The starting design is a 125-residue nanobody (VHH) that sits against a bacterial DUF2442 domain-containing protein, mainly through its CDR3 loop. All structures and effects on binding described here are computed, not measured.

Target sequence: MLGTATLPKTNSQITSIEDDGFWLLVQNEEFFVPFDRYPDFQNATIQQIFNFEDDGDEFYWADLDIDIELDALRHPDRFPLIFQK

Starting nanobody: EVQLVESGGGVVQPGRSLRLSCAASGFTFSDYYMHWVRQAPGKGLEWIGNIQPGGTTNYNPSLKSLVTISRDDSTNTLYLQMNSLRAEDTAIYYCARLPKASTVLRLGDSRGKYWGKGTLVTVSS

The predicted pose of the binder on its target:
Amino acid sequence: MLGTATLPKTNSQITSIEDDGFWLLVQNEEFFVPFDRYPDFQNATIQQIFNFEDDGDEFYWADLDIDIELDALRHPDRFPLIFQK
Amino acid sequence: EVQLVESGGGVVQPGRSLRLSCAASGFTFSDYYMHWVRQAPGKGLEWIGNIQPGGTTNYNPSLKSLVTISRDDSTNTLYLQMNSLRAEDTAIYYCARLPKASTVLRLGDSRGKYWGKGTLVTVSS
Repeated sequence: MLGTATLPKTNSQITSIEDDGFWLLVQNEEFFVPFDRYPDFQNATIQQIFNFEDDGDEFYWADLDIDIELDALRHPDRFPLIFQK
Repeated sequence: EVQLVESGGGVVQPGRSLRLSCAASGFTFSDYYMHWVRQAPGKGLEWIGNIQPGGTTNYNPSLKSLVTISRDDSTNTLYLQMNSLRAEDTAIYYCARLPKASTVLRLGDSRGKYWGKGTLVTVSS
């Protein structure tokens, strides 16, 4: 059994996946992650979507190489992607 | 280990051009998006642009007319060409390997994010 210390202590969880995005629960708030903005999620496997790390300020999906900052989920108009394709 | 080393900075007069280089090692350079980011004295980080595998570039709209990013995958080198330099272009210029999609612009190596130490460009008459 591979035991790892899970850090940070502010673990988040995906609560639902819908046809246009998925919901993340971060502590007591839910945030929508839209596929329109992050299209590499749309064709990802469920395993890839669930395989993320967070440190309380950002979320990283290593399999997809996607990095989303928490405040970008709160205020997406203020945190454009570093690049858009 | 991933290493990024910028060079080509220095003092340059306004109106001149300057080409910065970034030597990359420790990863398959041709597979990754590479970025240029700068930080003017007392200011936050400003994304300049990137270049994708295959050579497609994207630029900060405010800088698009002033800069050109290129890469040479045979020498693992990233380039930033800057033209018509102004005093406000004085900054530390960083080379970075960043995730394919990211909203995070913050110095320091972490998962998926690797930075050079920067090269100082001073535009002064």

Residues are numbered sequentially along each chain, not by an antibody scheme. In CDR3, the backbones of K100, A101 and T103 hydrogen-bond to a target strand at D65 and D67, and the S102 backbone pairs with target I82. Salt bridges surround this segment: binder K100 reaches target D40, R106 reaches E58, R111 reaches E53, and K113 reaches E58 and D67. A target loop offers a hydrophobic patch, I82 and F83, which is covered by binder Y33, H35, W47, N50 and L105. Each candidate is made from, and compared with, the best design so far, called the template.

The first candidate combines Q52L in CDR2 with R111H in CDR3, and predicted affinity increases. Q52 has no lasting contact, and leucine only grazes target F83. At position 111, histidine gives up the salt bridge to target E53, stays against Y60, and adds contact with D55 and a hydrogen bond to E58. The shorter side chain may suit these acidic residues, but neither change is tested alone. Both enter the template.

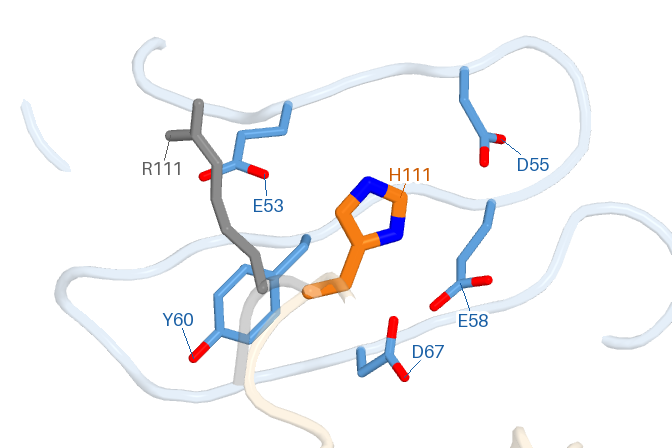
R111H near target E53, D55, E58 and Y60, with the old side chain in gray, the new one in orange and target residues in blue. Only one of the repeated predictions is pictured each time, with dashes for its possible hydrogen bonds; some don't hold up in repeat predictions, and the text doesn't count them.

S102H, in CDR3, is predicted to be deleterious. Besides its backbone pairing with target I82, serine hydrogen-bonds to target D67. The histidine variant cannot be placed reliably, so crowding by the ring is only a possible explanation.

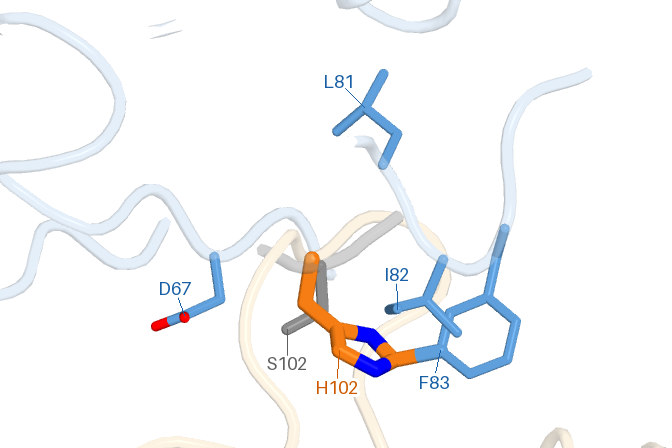
S102H with target D67, L81, I82 and F83.

Next door, T103P comes out behind in the prediction. Threonine hydrogen-bonds to the target backbone at D67 and E69 and rests against A72 and L81. The variant has no dependable model, but proline lacks both a backbone NH and a hydroxyl, so it probably cannot reproduce those bonds.

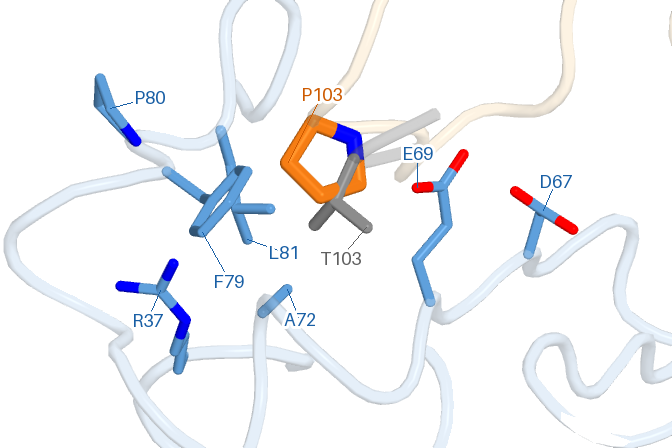
T103P among target D67, E69, A72 and L81.

With L98R and G112H together in CDR3, computed binding goes down sharply. In the template, L98 only brushes target I82, as G112 does target Y60. The variant's binding geometry is uncertain, and the loss cannot be assigned to either the new charge or the new ring.

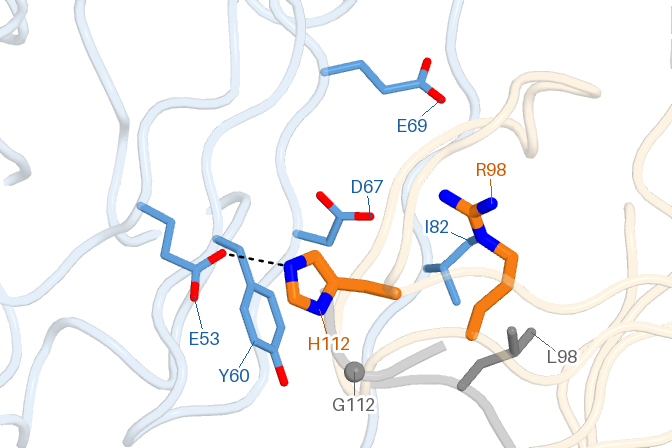
L98R and G112H, shown with target Y60, D67 and I82.

The CDR3 change R106V ranks worse. In this template, arginine forms salt bridges with target E58 and E69, whereas valine scarcely reaches E69. Nearby contacts rearrange: binder T103 and L105 gain contacts with target E69, while binder V104 leaves E58 and E69 for I82. These gains apparently do not replace a positive charge between the carboxylates.

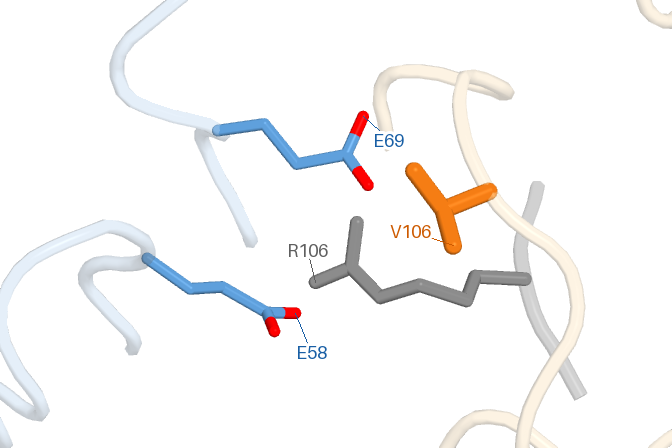
R106V beside target E58 and E69.

Predicted affinity decreases with G112L. Where glycine hardly meets target Y60, leucine lies against both Y60 and D67. Binder K100 gains contacts too, but loses a backbone hydrogen bond to target D65, and binder P99 and N50 lose target Y60 and F83, respectively. A side chain here may displace the loop, so added local contact need not help.

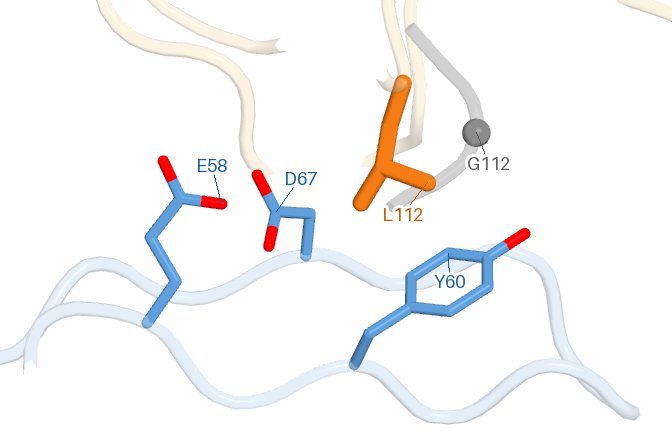
G112L with target E58, Y60 and D67.

S102N lowers computed binding. Asparagine keeps the backbone pairing with target I82 and leans against that residue, but the hydrogen bond to target D67 disappears, and binder V104 loses target E58. Being polar seems insufficient here, and the short reach of the serine hydroxyl probably matters.

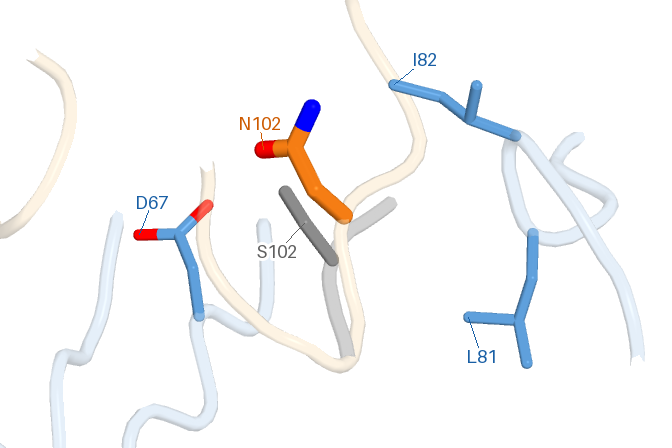
S102N near target D67, L81 and I82.

K113R, in CDR3, is predicted to be beneficial. Lysine and arginine both form salt bridges with target E58 and D67, so the partners alone do not explain the gain. Arginine's broad guanidinium group may span the carboxylates with better geometry. The template now carries Q52L, R111H and K113R.

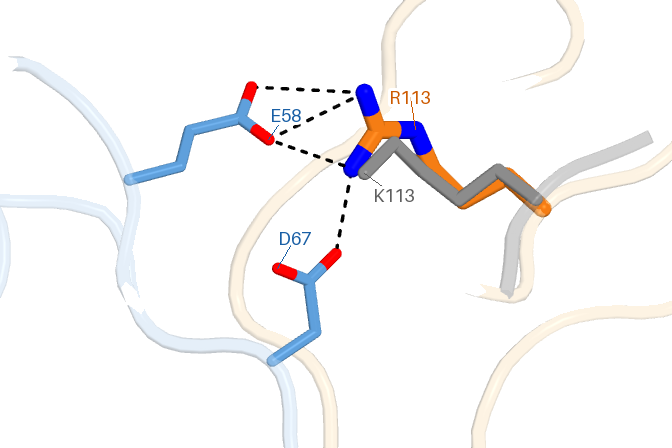
K113R with target E58 and D67.

S102F comes out behind this template in the prediction. Phenylalanine retains the backbone bond to target I82 and settles against I82 and F83, but it cannot make serine's hydrogen bond to D67. Binder H111 picks up a bond to target D67, while binder R113 loses its salt bridge to E58 and P99 loses Y60. The hydrophobic contact appears not to repay the disturbance.

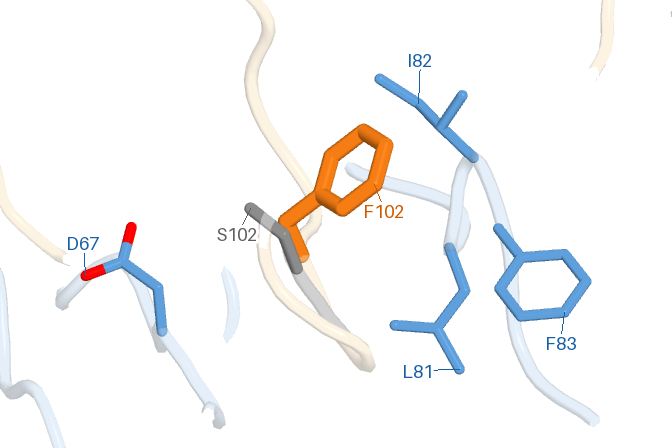
S102F alongside target D67, L81, I82 and F83.

V104I, also in CDR3, is predicted to be neutral. Both side chains lie against target E58, D67 and E69, and the extra carbon finds no new partner on this acidic surface. The template keeps valine.

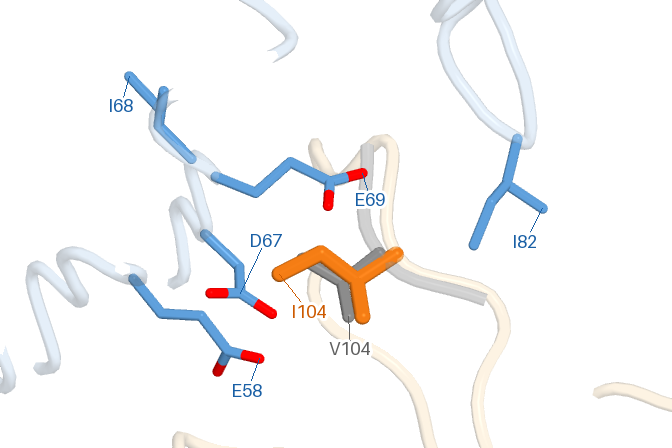
V104I with target E58, D67 and E69.

R106H brings a large decrease in predicted affinity. Histidine still reaches target E58 and E69, but through hydrogen bonds in place of salt bridges, and binder T103 loses target L81. Since histidine is mostly uncharged at neutral pH, the result suggests that this site depends on charge.

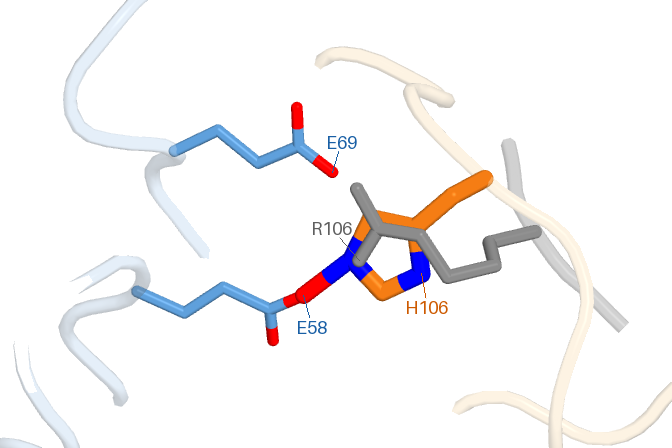
R106H near target E58 and E69.

A candidate pairing Y33R in CDR1 with G112F in CDR3 ranks far worse. Template Y33 rests on target F83 and hydrogen-bonds to K85, while G112 lies at the edge of target Y60. No trustworthy pose emerges for the variant. Bulk at 112 is a plausible cause given G112L, but the effects of the changes cannot be separated.

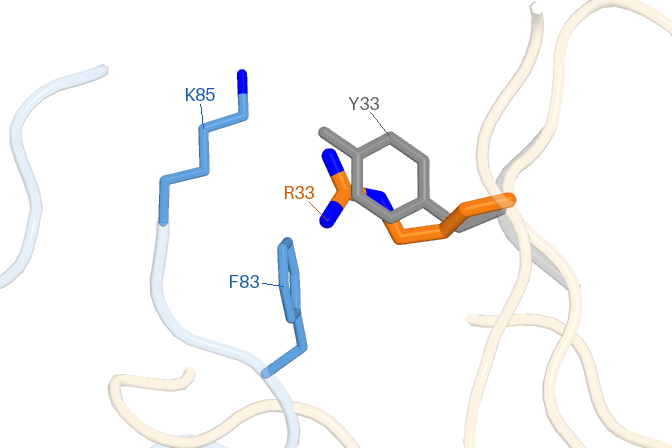
Y33R with target F83 and K85, the variant laid onto the template's pose.

S102N is tried again, now on the template containing R113, and computed binding goes down steeply. As before, asparagine holds on to target I82 and loses the hydrogen bond to D67. The direction is the same on both templates, though the contacts do not explain the larger penalty.

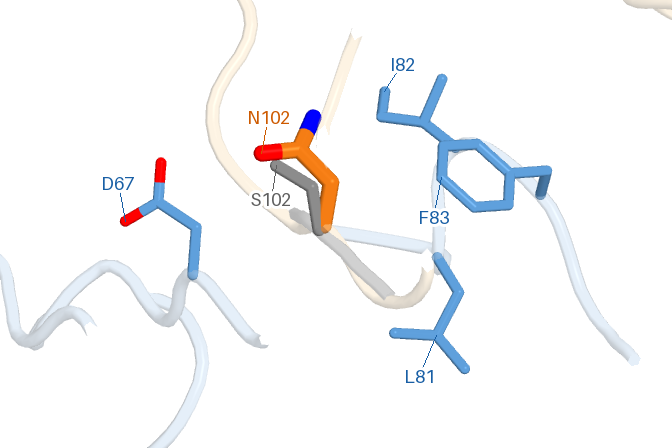
S102N with target D67, L81, I82 and F83.

Y33D leaves predicted affinity about unchanged. Aspartate gives up tyrosine's contacts with target F83 and K85 and makes no stable ones of its own, while binder T103 gains contact with target E69. A residue can evidently sit in the interface without being essential to it. Y33 stays in the template.

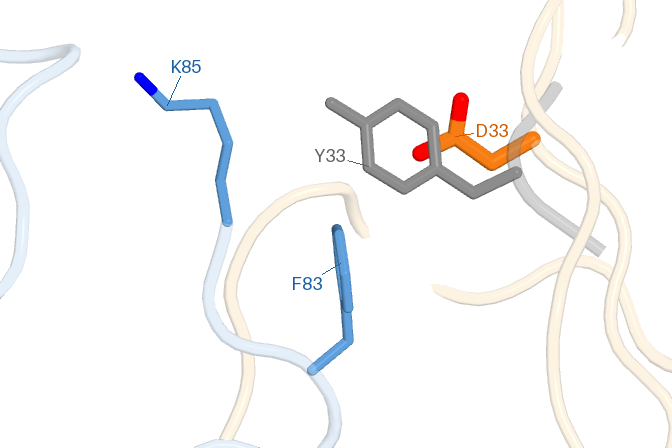
Y33D beside target F83 and K85.

S102D is predicted to be strongly deleterious. Aspartate leaves serine's partners, target D67 and I82, for a salt bridge with R37 and a hydrogen bond to Y38. Binder A101 also moves against target Y38 and loses its backbone bond to D65, while binder K100 and T103 lose packing on D65 and A72, respectively. Repulsion from target D67 may push the loop out of place, at a cost that the new salt bridge cannot cover.

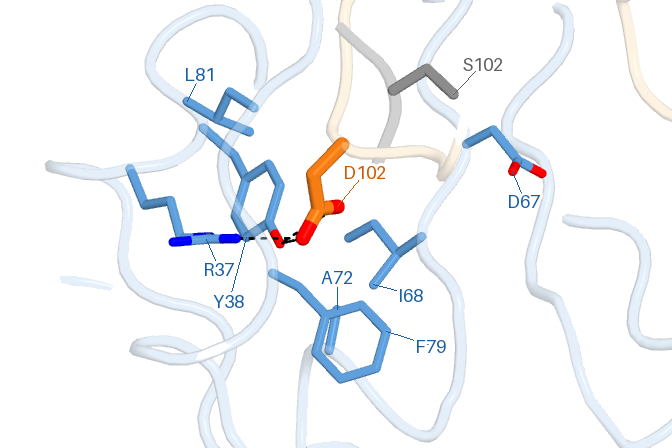
S102D among target R37, Y38, D67 and A72.

R106Y falls far behind in the prediction. Tyrosine touches and hydrogen-bonds to target E58, but the salt bridges to E58 and E69 are gone, and binder N58 loses target F83. Valine, histidine and tyrosine all lack arginine's full positive charge, which is the simplest reading of their losses.

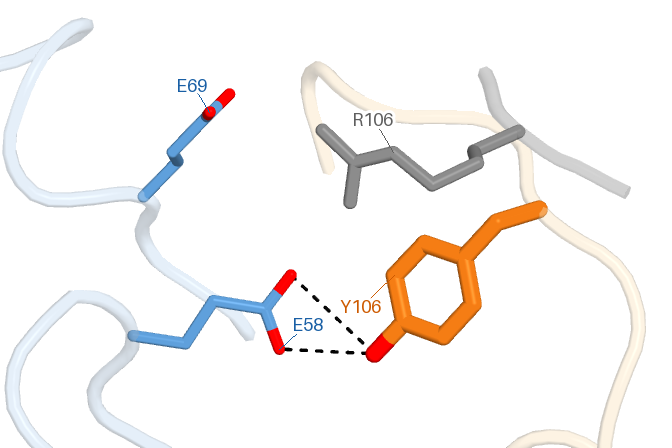
R106Y with target E58 and E69.

In CDR2, N58L ranks much worse. Asparagine lies against target F83, whereas leucine meets Q84 instead. The effect extends to CDR3, where S102 loses its hydrogen bond to target D67 and T103 loses target L81. A shift in how the target loop is held may account for the penalty.

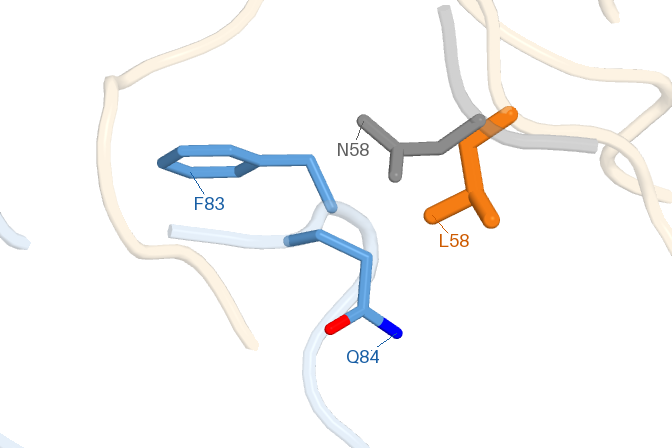
N58L near target F83 and Q84.

With A101G in CDR3, computed binding goes up. Alanine pairs with the backbone of target D65 and D67 and touches I66, while glycine only skims Y38, D67 and L81. In the new model, neighbouring binder K100 pairs with the backbone of both D65 and D67, although it loses a separate hydrogen bond to D65. Binder Y32 gains target D65, and binder L52 and N58 engage target K85, while N58 lets go of F83 and P99 of Y60. Glycine's flexibility may let the interface settle into a better overall fit. The change is kept.

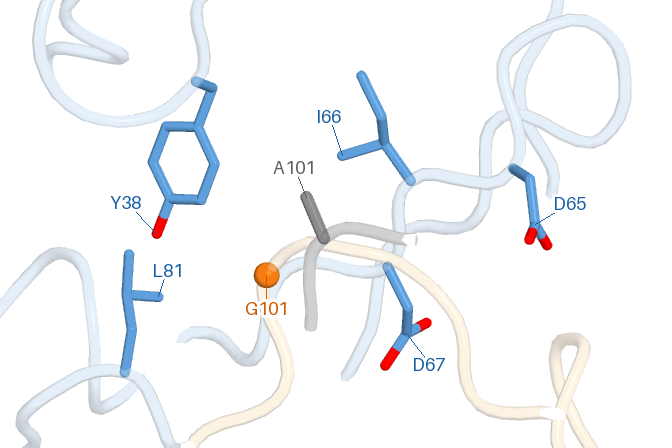
A101G with target Y38, D65, I66, D67 and L81.

Combining Y33T in CDR1 with L105F in CDR3 greatly decreases predicted affinity. In the template, Y33 contacts target F83 and K85, and L105 contacts target I82. The variant yields no reliable structure of the complex. The earlier tolerance of Y33D casts some suspicion on the larger ring at 105, but neither change is isolated, and neither is kept.

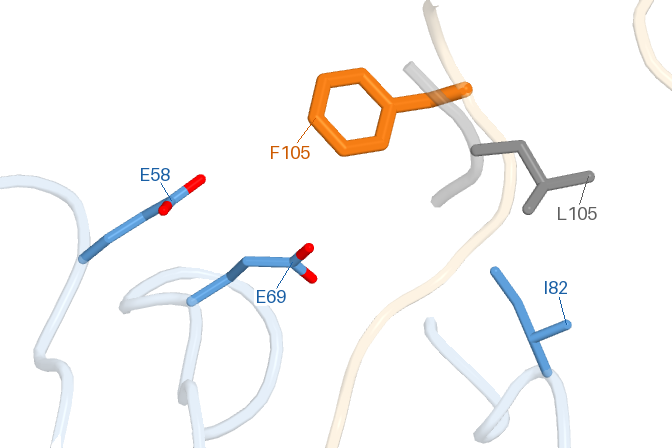
L105F with target E58, E69 and I82, the variant laid onto the template's pose.

The best design overall carries Q52L, A101G, R111H and K113R. It ranks far better than the starting nanobody, and its interface is predicted with confidence.

Final nanobody: EVQLVESGGGVVQPGRSLRLSCAASGFTFSDYYMHWVRQAPGKGLEWIGNILPGGTTNYNPSLKSLVTISRDDSTNTLYLQMNSLRAEDTAIYYCARLPKGSTVLRLGDSHGRYWGKGTLVTVSS

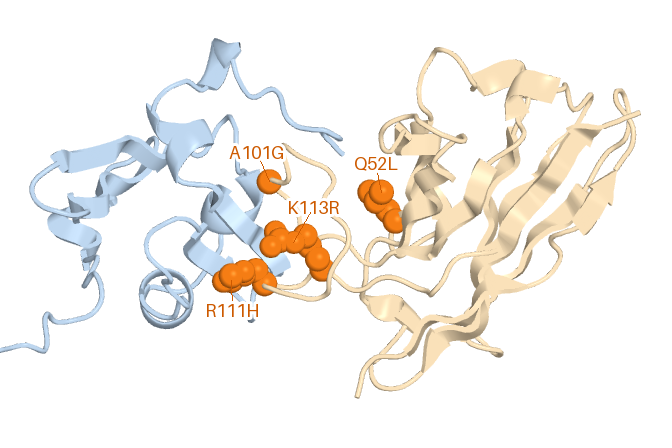
The whole final complex, with the target in pale blue, the binder in pale orange and the side chains that differ from the start as orange spheres.

Against this target, the predictions favor a binder that pairs its CDR3 backbone with the D65 to D67 strand and meets the surrounding acidic residues with positive charge. That means arginine at binder position 106, facing target E58, and arginine in preference to lysine at 113, facing E58 and D67. Binder K100, never varied here, supplies backbone pairing and a salt bridge to target D40. Within the loop, the predictions favor glycine at 101 and 112, a small serine at 102 and threonine over proline at 103. Histidine at 111 and leucine at 52 are supported only as a pair.

On the target's I82 to K85 loop, the preferred model covers the hydrophobic residues with binder H35, W47, L98 and L105, and keeps a polar asparagine at 58. There is some latitude at 33, which accepts aspartate, and at 104, which accepts isoleucine. The predictions disfavor removing the charge at 106, putting a larger or acidic side chain at 102, adding bulk at 112 and placing leucine at 58, even where the replacement makes new contacts of its own.